Reading a minibinder's interface with FliJ

A tyrosine sits on the helical surface of FliJ, a flagellar export protein from Bacillaceae, offering both a ring to lean against and a hydroxyl for hydrogen bonding. Our site runs past it, mixing greasy and charged side chains. The binder is a 63-residue, three-helix miniprotein. Every structure and binding effect described here is computed, and none is measured.

Target sequence: MSFQFSLKKLLEMKENARVSAEEEYSRSVTKFEEKATHLYHLLKRKEEAEAFYGEKMKHGMPIHELQTAESSLMLLHQDVMKAKVSADHARVLMNSKKNEMQYAFIEYKKYERIREQKRREYEYGLKKEEEKIMDEISIQKYAAR

Starting binder: MDKDEIVEEALEEAEEFGYSDSQAIAGVIVLGIQEDLSSETIDDAVERAERRLARQDEEEEEE

Modelled complex:
Amino acid sequence: MSFQFSLKKLLEMKENARVSAEEEYSRSVTKFEEKATHLYHLLKRKEEAEAFYGEKMKHGMPIHELQTAESSLMLLHQDVMKAKVSADHARVLMNSKKNEMQYAFIEYKKYERIREQKRREYEYGLKKEEEKIMDEISIQKYAAR
Amino acid sequence: MDKDEIVEEALEEAEEFGYSDSQAIAGVIVLGIQEDLSSETIDDAVERAERRLARQDEEEEEE
Repeated sequence: MSFQFSLKKLLEMKENARVSAEEEYSRSVTKFEEKATHLYHLLKRKEEAEAFYGEKMKHGMPIHELQTAESSLMLLHQDVMKAKVSADHARVLMNSKKNEMQYAFIEYKKYERIREQKRREYEYGLKKEEEKIMDEISIQKYAAR
Repeated sequence: MDKDEIVEEALEEAEEFGYSDSQAIAGVIVLGIQEDLSSETIDDAVERAERRLARQDEEEEEE
């Protein structure tokens, strides 16, 4: 009779959970990289706008252009601030998914170790039964003499 | 944190968690912006991090 593991379905569920957590972590990493790239581009645009309007101010700016510049810089500042929050949220989420992946791996390894221990116990039991049969054969031979 | 500390922290985190090179660079950018560094300073930090990561890749390839 072959080895049967009573928790086979549970081990399969834990392996599937590990794979799913690894995929979620991978996606969260990609998202974080996208948010960081977006934030950096917004910072560049804000700094370029600041330099552009700073240079124009040296040469005198009509009041209408000053109002437009102020509005543009305020919108860019708001966009950068929102992107900072978004990138930080993505980083925190990525770290959370890493922890979930580590947990799922530990859970999977726990049941894998239990299976291996039960396999060794099964194999030892087969060996002990084989030794018992051989000993009984030997005892019968001595008793006949 | 200054730019040297940001690079060191991002690369230490990348090594600890097995981040790819692009993940490590994203970390440098985010930390630099959180510390209110200019894009020029962040560019310098990214360039330094890229050179250190490129050196690590060459050592792994040669082995």

The binder's second helix lies along the target, with A26 against target F32, V30 against target F32, A36 and A87, and I29 against that tyrosine, Y40. Mutations are always in the binder. Each mutant is built from and compared with the working design, the best so far, which is initially the starting binder.

1. Should I33→M/L37→F/S39→V be considered a gain-of-binding mutant? I33 rests against target L39, L43 and K84, loop residue L37 grazes target L43, and S39 meets target K44 and hydrogen-bonds to E47. No, it is predicted to lose binding. No reliable pose emerges. Valine lacks serine's hydroxyl, which may matter beside a glutamate, but any of the three mutations could be responsible.

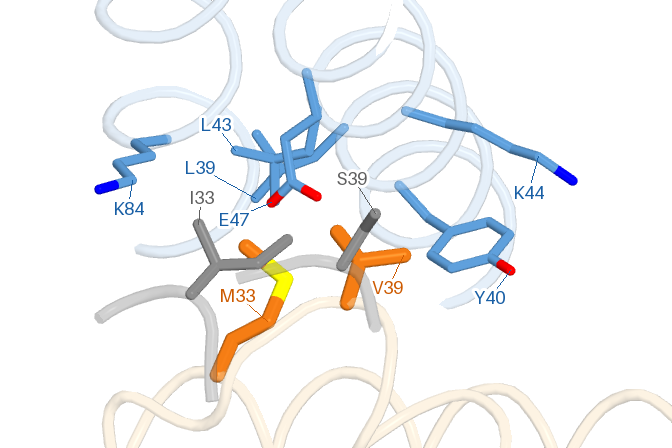
Binder mutations S39→V and I33→M near target L39, L43, K44, E47 and K84, with old side chains gray, new ones orange and target residues blue. Throughout, dashed lines are the polar contacts of just the one model drawn; some don't hold up in repeat predictions, and the text doesn't count them.

2. Is E13→R/I33→L an upgrade over the working design? E13, in the first helix, forms a salt bridge with target R91, and I33 lies against target L39, L43 and K84. No, it is a predicted downgrade, with no dependable placement. An arginine facing R91 could be repelled, though the reshaped side chain at 33 may also contribute.

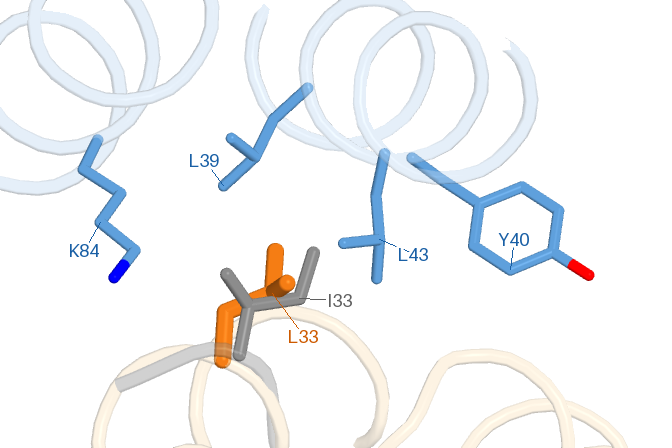
I33→L, laid onto the earlier pose, beside target L39, L43 and K84.

3. Does the binder hold the target better with Y19→F/I29→F/D36→T? Loop residue Y19 touches target M94 and hydrogen-bonds to N95, I29 leans on target Y40, and D36 pairs with target K84. No, predicted binding is worse, and the pose is uncertain. Removing a hydroxyl and a charge while adding bulk offers several possible causes.

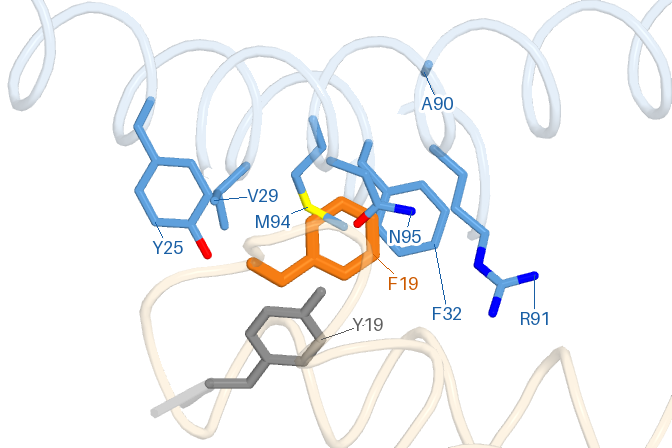
Y19→F, laid onto the earlier pose, near target R91, M94 and N95.

4. In what direction, if any, would Q23→S/D43→L move binding? Q23, in the second helix, contacts target V29, while D43, in the third, hydrogen-bonds to target Y40. Downward, by prediction. The mutant finds no convincing position. Serine may be too short to reach V29, and leucine's side chain cannot accept a hydrogen bond.

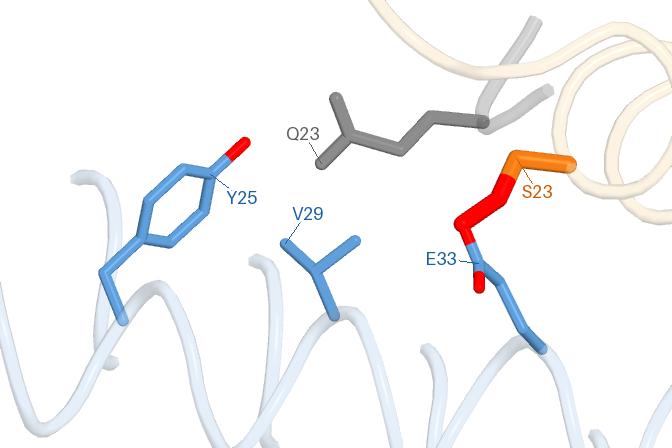
Q23→S beside target Y25, V29 and E33.

5. Should we expect E13→D/Y19→H/I29→L to boost binding? The original residues engage target R91, the M94 and N95 pair, and Y40, respectively. No, expect essentially no change. L29 still meets target Y40, but D13 has no lasting partner and H19 only skims target Y25. The contacts do not explain this tolerance, and they caution against blaming earlier losses on one missing bond.

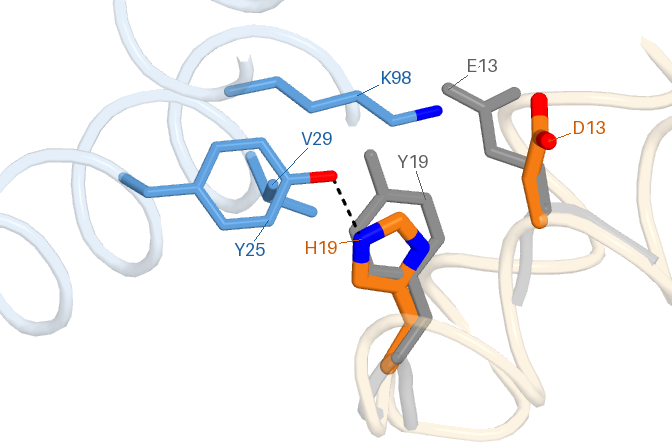
Y19→H and E13→D near target Y25, V29 and K98, with the old binder laid onto the new pose.

6. Hypothetically, would E13→A/S39→F/D43→V make binding worse or better? These positions make polar bonds to target R91, E47 and Y40, respectively. Worse, according to the model, which cannot place the mutant with confidence. Three polar side chains become nonpolar together, probably leaving their partners poorly matched.

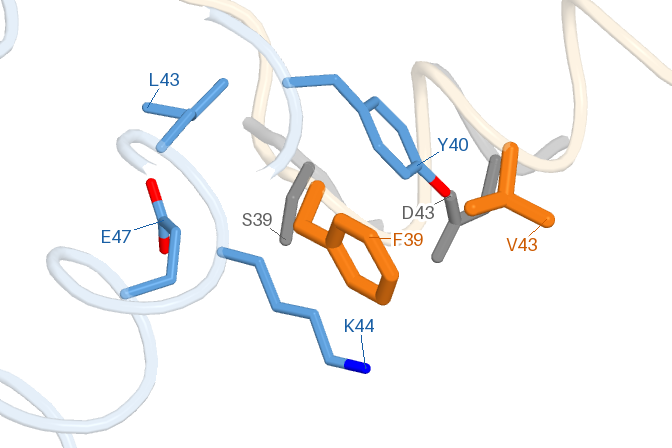
S39→F and D43→V near target Y40, L43, K44 and E47.

7. Does Y19→F/S39→N/I42→L count as a gain-of-binding mutant? Y19 bonds to target N95, S39 bonds to target E47, and I42 lightly brushes target Y40 and L43. No, it loses predicted binding and has no trustworthy pose. Asparagine is polar but longer than serine, so size may matter at 39, although the other mutations cloud that inference.

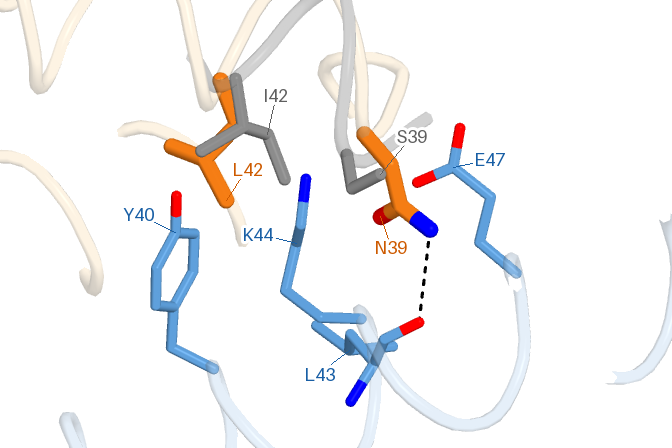
S39→N and I42→L near target Y40, L43, K44 and E47.

8. Would G27→V/I29→F/I33→E be an upgrade? All three lie in the second helix: G27 just reaches target F32, I29 meets target Y40, and I33 contacts target L39, L43 and K84. No, the prediction is a downgrade, with the placement unresolved. Added bulk could crowd the interface, and a glutamate beside two leucines may cost more than a nearby lysine repays.

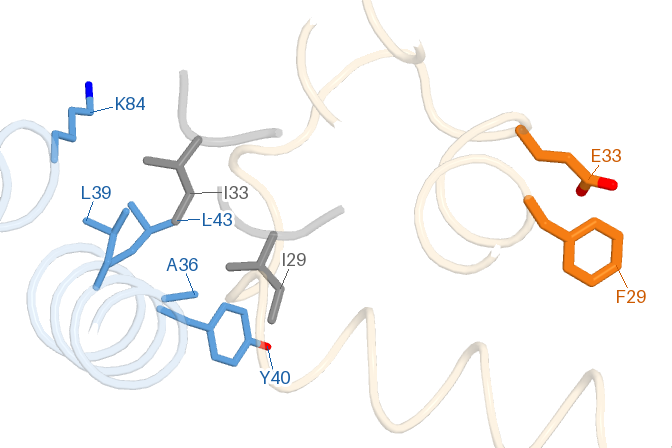
I33→E and I29→F, laid onto the earlier pose, near target L39, Y40, L43 and K84.

9. Does the binder bind better with A10→V/S38→T? A10, in the first helix, has no consistent target contact, and loop residue S38 only grazes target E47. Yes, predicted binding is far better, and this becomes the working design. V10 still makes no regular contact, while T38 brushes target L43 and E47. So small a contact change hardly explains the gain; either mutation might steady the binder's own fold.

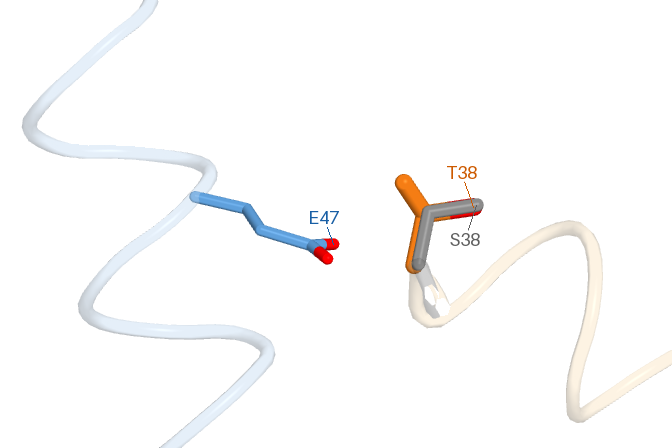
S38→T beside target E47.

10. Which way, if any, would I33→A/Q34→K/R55→E move binding? I33 contacts target L39, L43 and K84, Q34 now only skims target K84 and D88, and R55 has no steady partner. Upward, the model says, and all three mutations join the working design. A33 keeps touching target L39, and its backbone hydrogen-bonds to target K84. K34 forms a salt bridge with target D88, though it also nears the like-charged R91. E55 stays out of contact. Alanine may let the helix settle closer, but its share is not isolated.

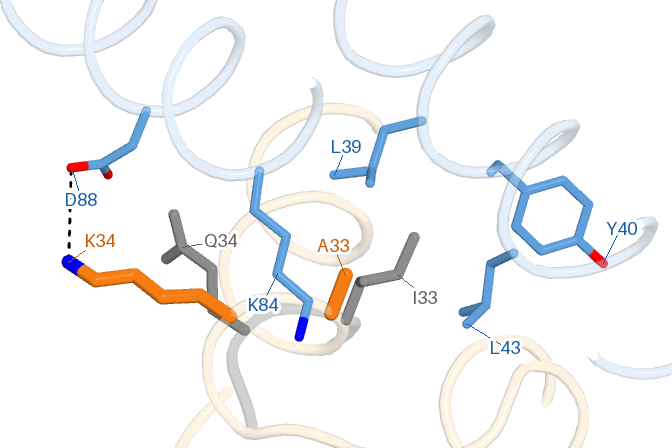
I33→A and Q34→K near target L39, L43, K84 and D88.

11. Should we expect a boost from E13→V/A33→G/D43→K? E13 now bonds to both target R91 and N95, A33 meets target L39 and K84, and D43 bonds to target Y40. No, expect a large decline. The binder adopts a different pose, with V13 and K43 out of steady contact and G33 grazing target F32, R91 and M94. Losing polar anchors at both ends, with a helix-loosening glycine between them, plausibly undoes the fit.

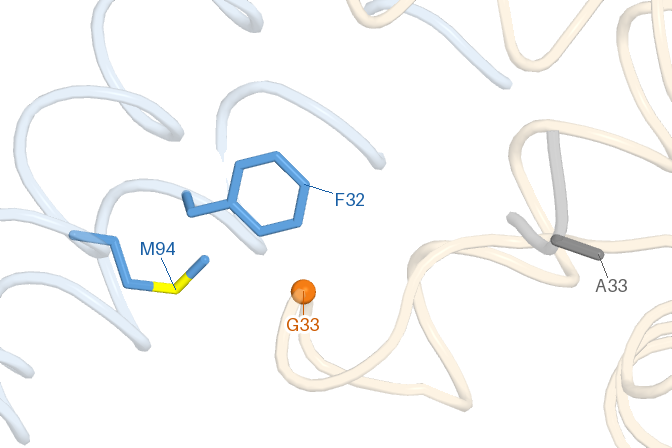
A33→G near target F32 and M94, with the old binder laid onto the new pose.

12. Would A33→Y/D36→K make binding worse or better? A33 sits against target L39 and bonds to target K84, which also forms a salt bridge with D36. Far worse, by prediction, and no credible pose remains. Tyrosine may be too large for this spot, while the new lysine would face another positive charge.

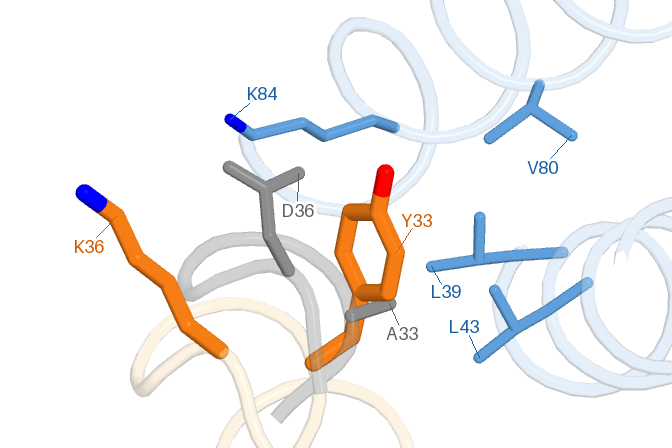
A33→Y and D36→K near target L39, L43, V80 and K84.

13. Should Y19→F/I29→A/D43→L be considered a gain-of-binding mutant? Y19 lies against target M94 and N95, hydrogen-bonding to the latter, while I29 and D43 both engage target Y40. No, it is predicted to lose a great deal of binding, and it cannot be placed reliably. Y40 presumably loses a greasy neighbor and a hydrogen-bond partner at once, and the hydroxyl at binder position 19 goes too.

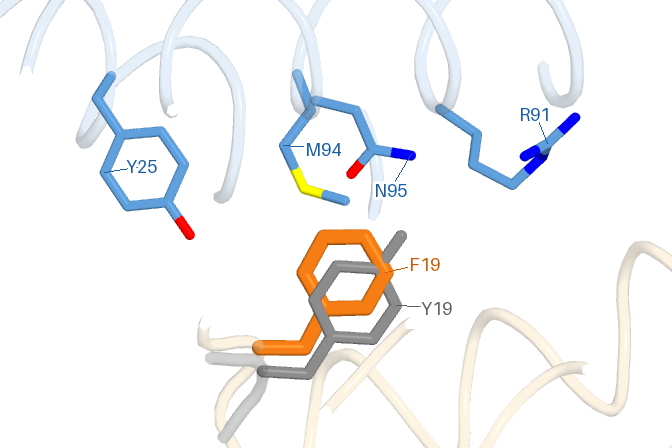
Y19→F, laid onto the earlier pose, near target Y25, R91, M94 and N95.

14. Is E13→S/Y19→M an upgrade? Both old residues hydrogen-bond to target N95, with E13 also reaching R91 and Y19 touching M94. No, it is a modelled downgrade. Neither replacement holds a contact. Binder I29 gains target A36 and D43 presses against Y40, but binder F17, K34 and S39 stop nestling against target N95, D88 and Y40, respectively. Releasing one end seems to disturb the whole interface.

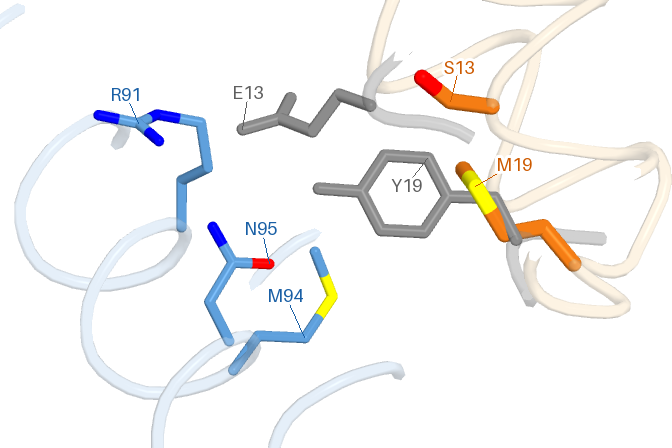
Y19→M and E13→S near target R91, M94 and N95.

15. Does the binder hold on better with L37→H/S39→N/D43→S? L37 brushes target L43, S39 touches target Y40 and K44 and bonds to E47, and D43 bonds to target Y40. No, predicted binding is far worse. The pose shifts, and none of the new residues keeps a target contact. All three are polar, which suggests that polarity alone cannot replace the original geometry.

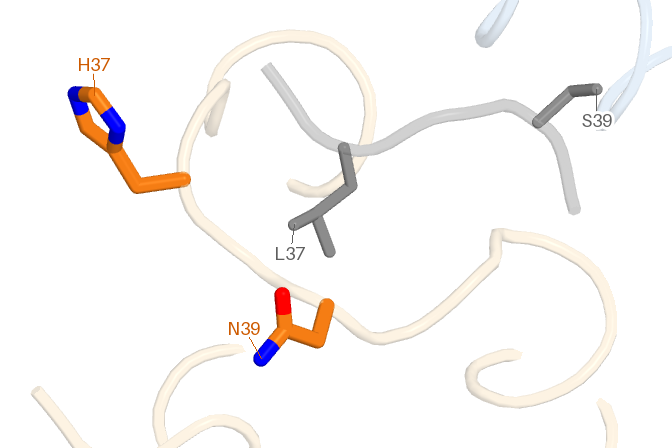
S39→N and L37→H, with the old binder laid onto the new pose and no target residue near enough to draw.

16. In what direction, if any, would K34→Q/R51→E/E58→A move binding? K34 pairs with target D88 close to R91, while R51 and E58, in the third helix, have no steady contacts. In neither direction: predicted binding stays about level, so the working design stands. Q34 hydrogen-bonds to the backbone of target K84, and the other two remain unengaged. The salt bridge appears dispensable, perhaps because the new bond and reduced repulsion compensate.

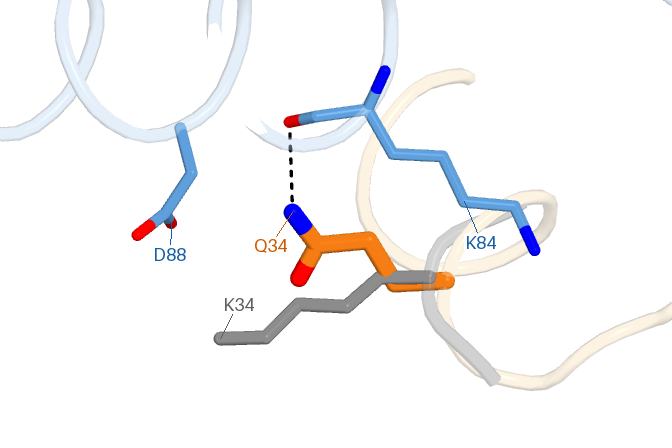
K34→Q beside target K84 and D88.

17. Should we expect F17→M/G27→A/S39→T to boost binding? F17, in the first helix, lies against target N95 and K98, with a backbone hydrogen bond to K98. G27 skims target F32, and S39 engages target Y40, K44 and E47. No, expect a steep decline. The binder takes another pose, with no stable contact at any mutated position. A lost ring, or an extra methyl in a tight spot, could be the cause.

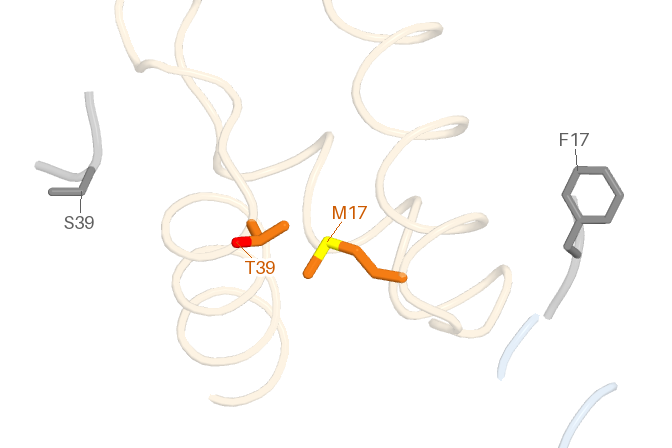
S39→T and F17→M, with the old binder laid onto the new pose and no target residue near enough to draw.

18. Hypothetically, would Y19→T/I29→V make binding worse or better? Y19 engages target M94 and N95, and I29 leans on target Y40. Worse, in the prediction. V29 keeps its contact and binder D43 now rests on target Y40, but T19 merely grazes target Y25. Binder E13 trades target R91 and N95 for a salt bridge with K98, and binder F17 leaves N95. Threonine is probably too short to stand in for tyrosine.

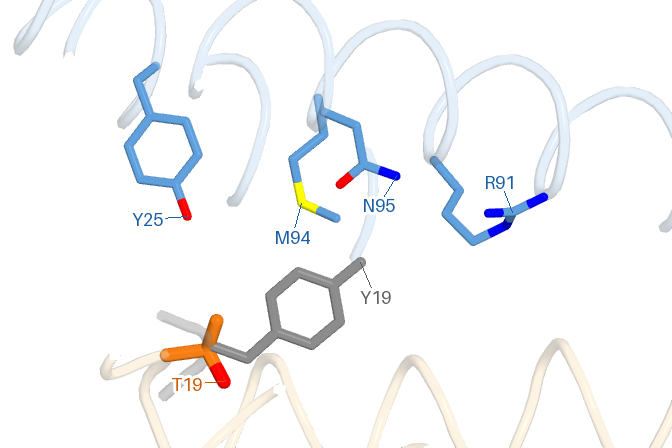
Y19→T near target Y25, R91, M94 and N95.

The best design is mutant 10, carrying A10→V/I33→A/Q34→K/S38→T/R55→E. Its predicted binding is far better than the starting binder's, and its modelled interface is confident.

Final binder: MDKDEIVEEVLEEAEEFGYSDSQAIAGVIVLGAKEDLTSETIDDAVERAERRLAEQDEEEEEE

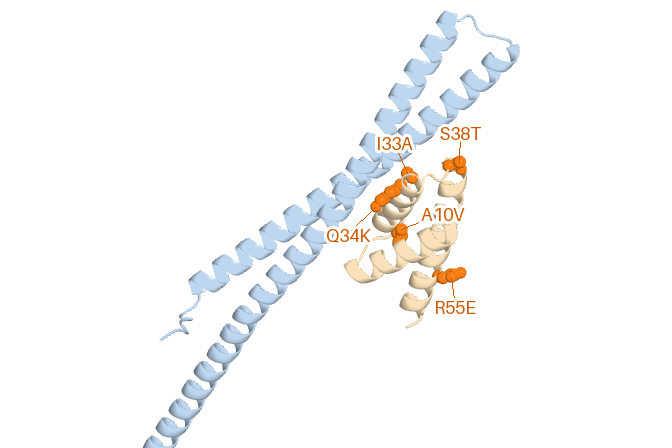
The final complex, with the target pale blue, the binder pale orange and side chains that differ from the start as orange spheres.

What does this target want? Because mutations came in groups, the preferences are inferences. In the center, the predictions favor compact nonpolar side chains: binder A26 and V30, both unvaried, against target F32, an aliphatic residue at 29 against target Y40, and alanine at 33 beside target L39. They also favor binder V10 and T38 together, despite their scant contact.

At one end, the predictions favor binder E13 and the aromatic F17 and Y19 around target R91, M94, N95 and K98. At the other, they favor binder D36 opposite target K84, a small serine at 39 for target E47, and D43 for target Y40. Binder position 34 appears to accept lysine or glutamine. The predictions argue against replacing S39 or D43, putting glycine or a bulky ring at 33, and placing positive charges at binder positions 13 or 36.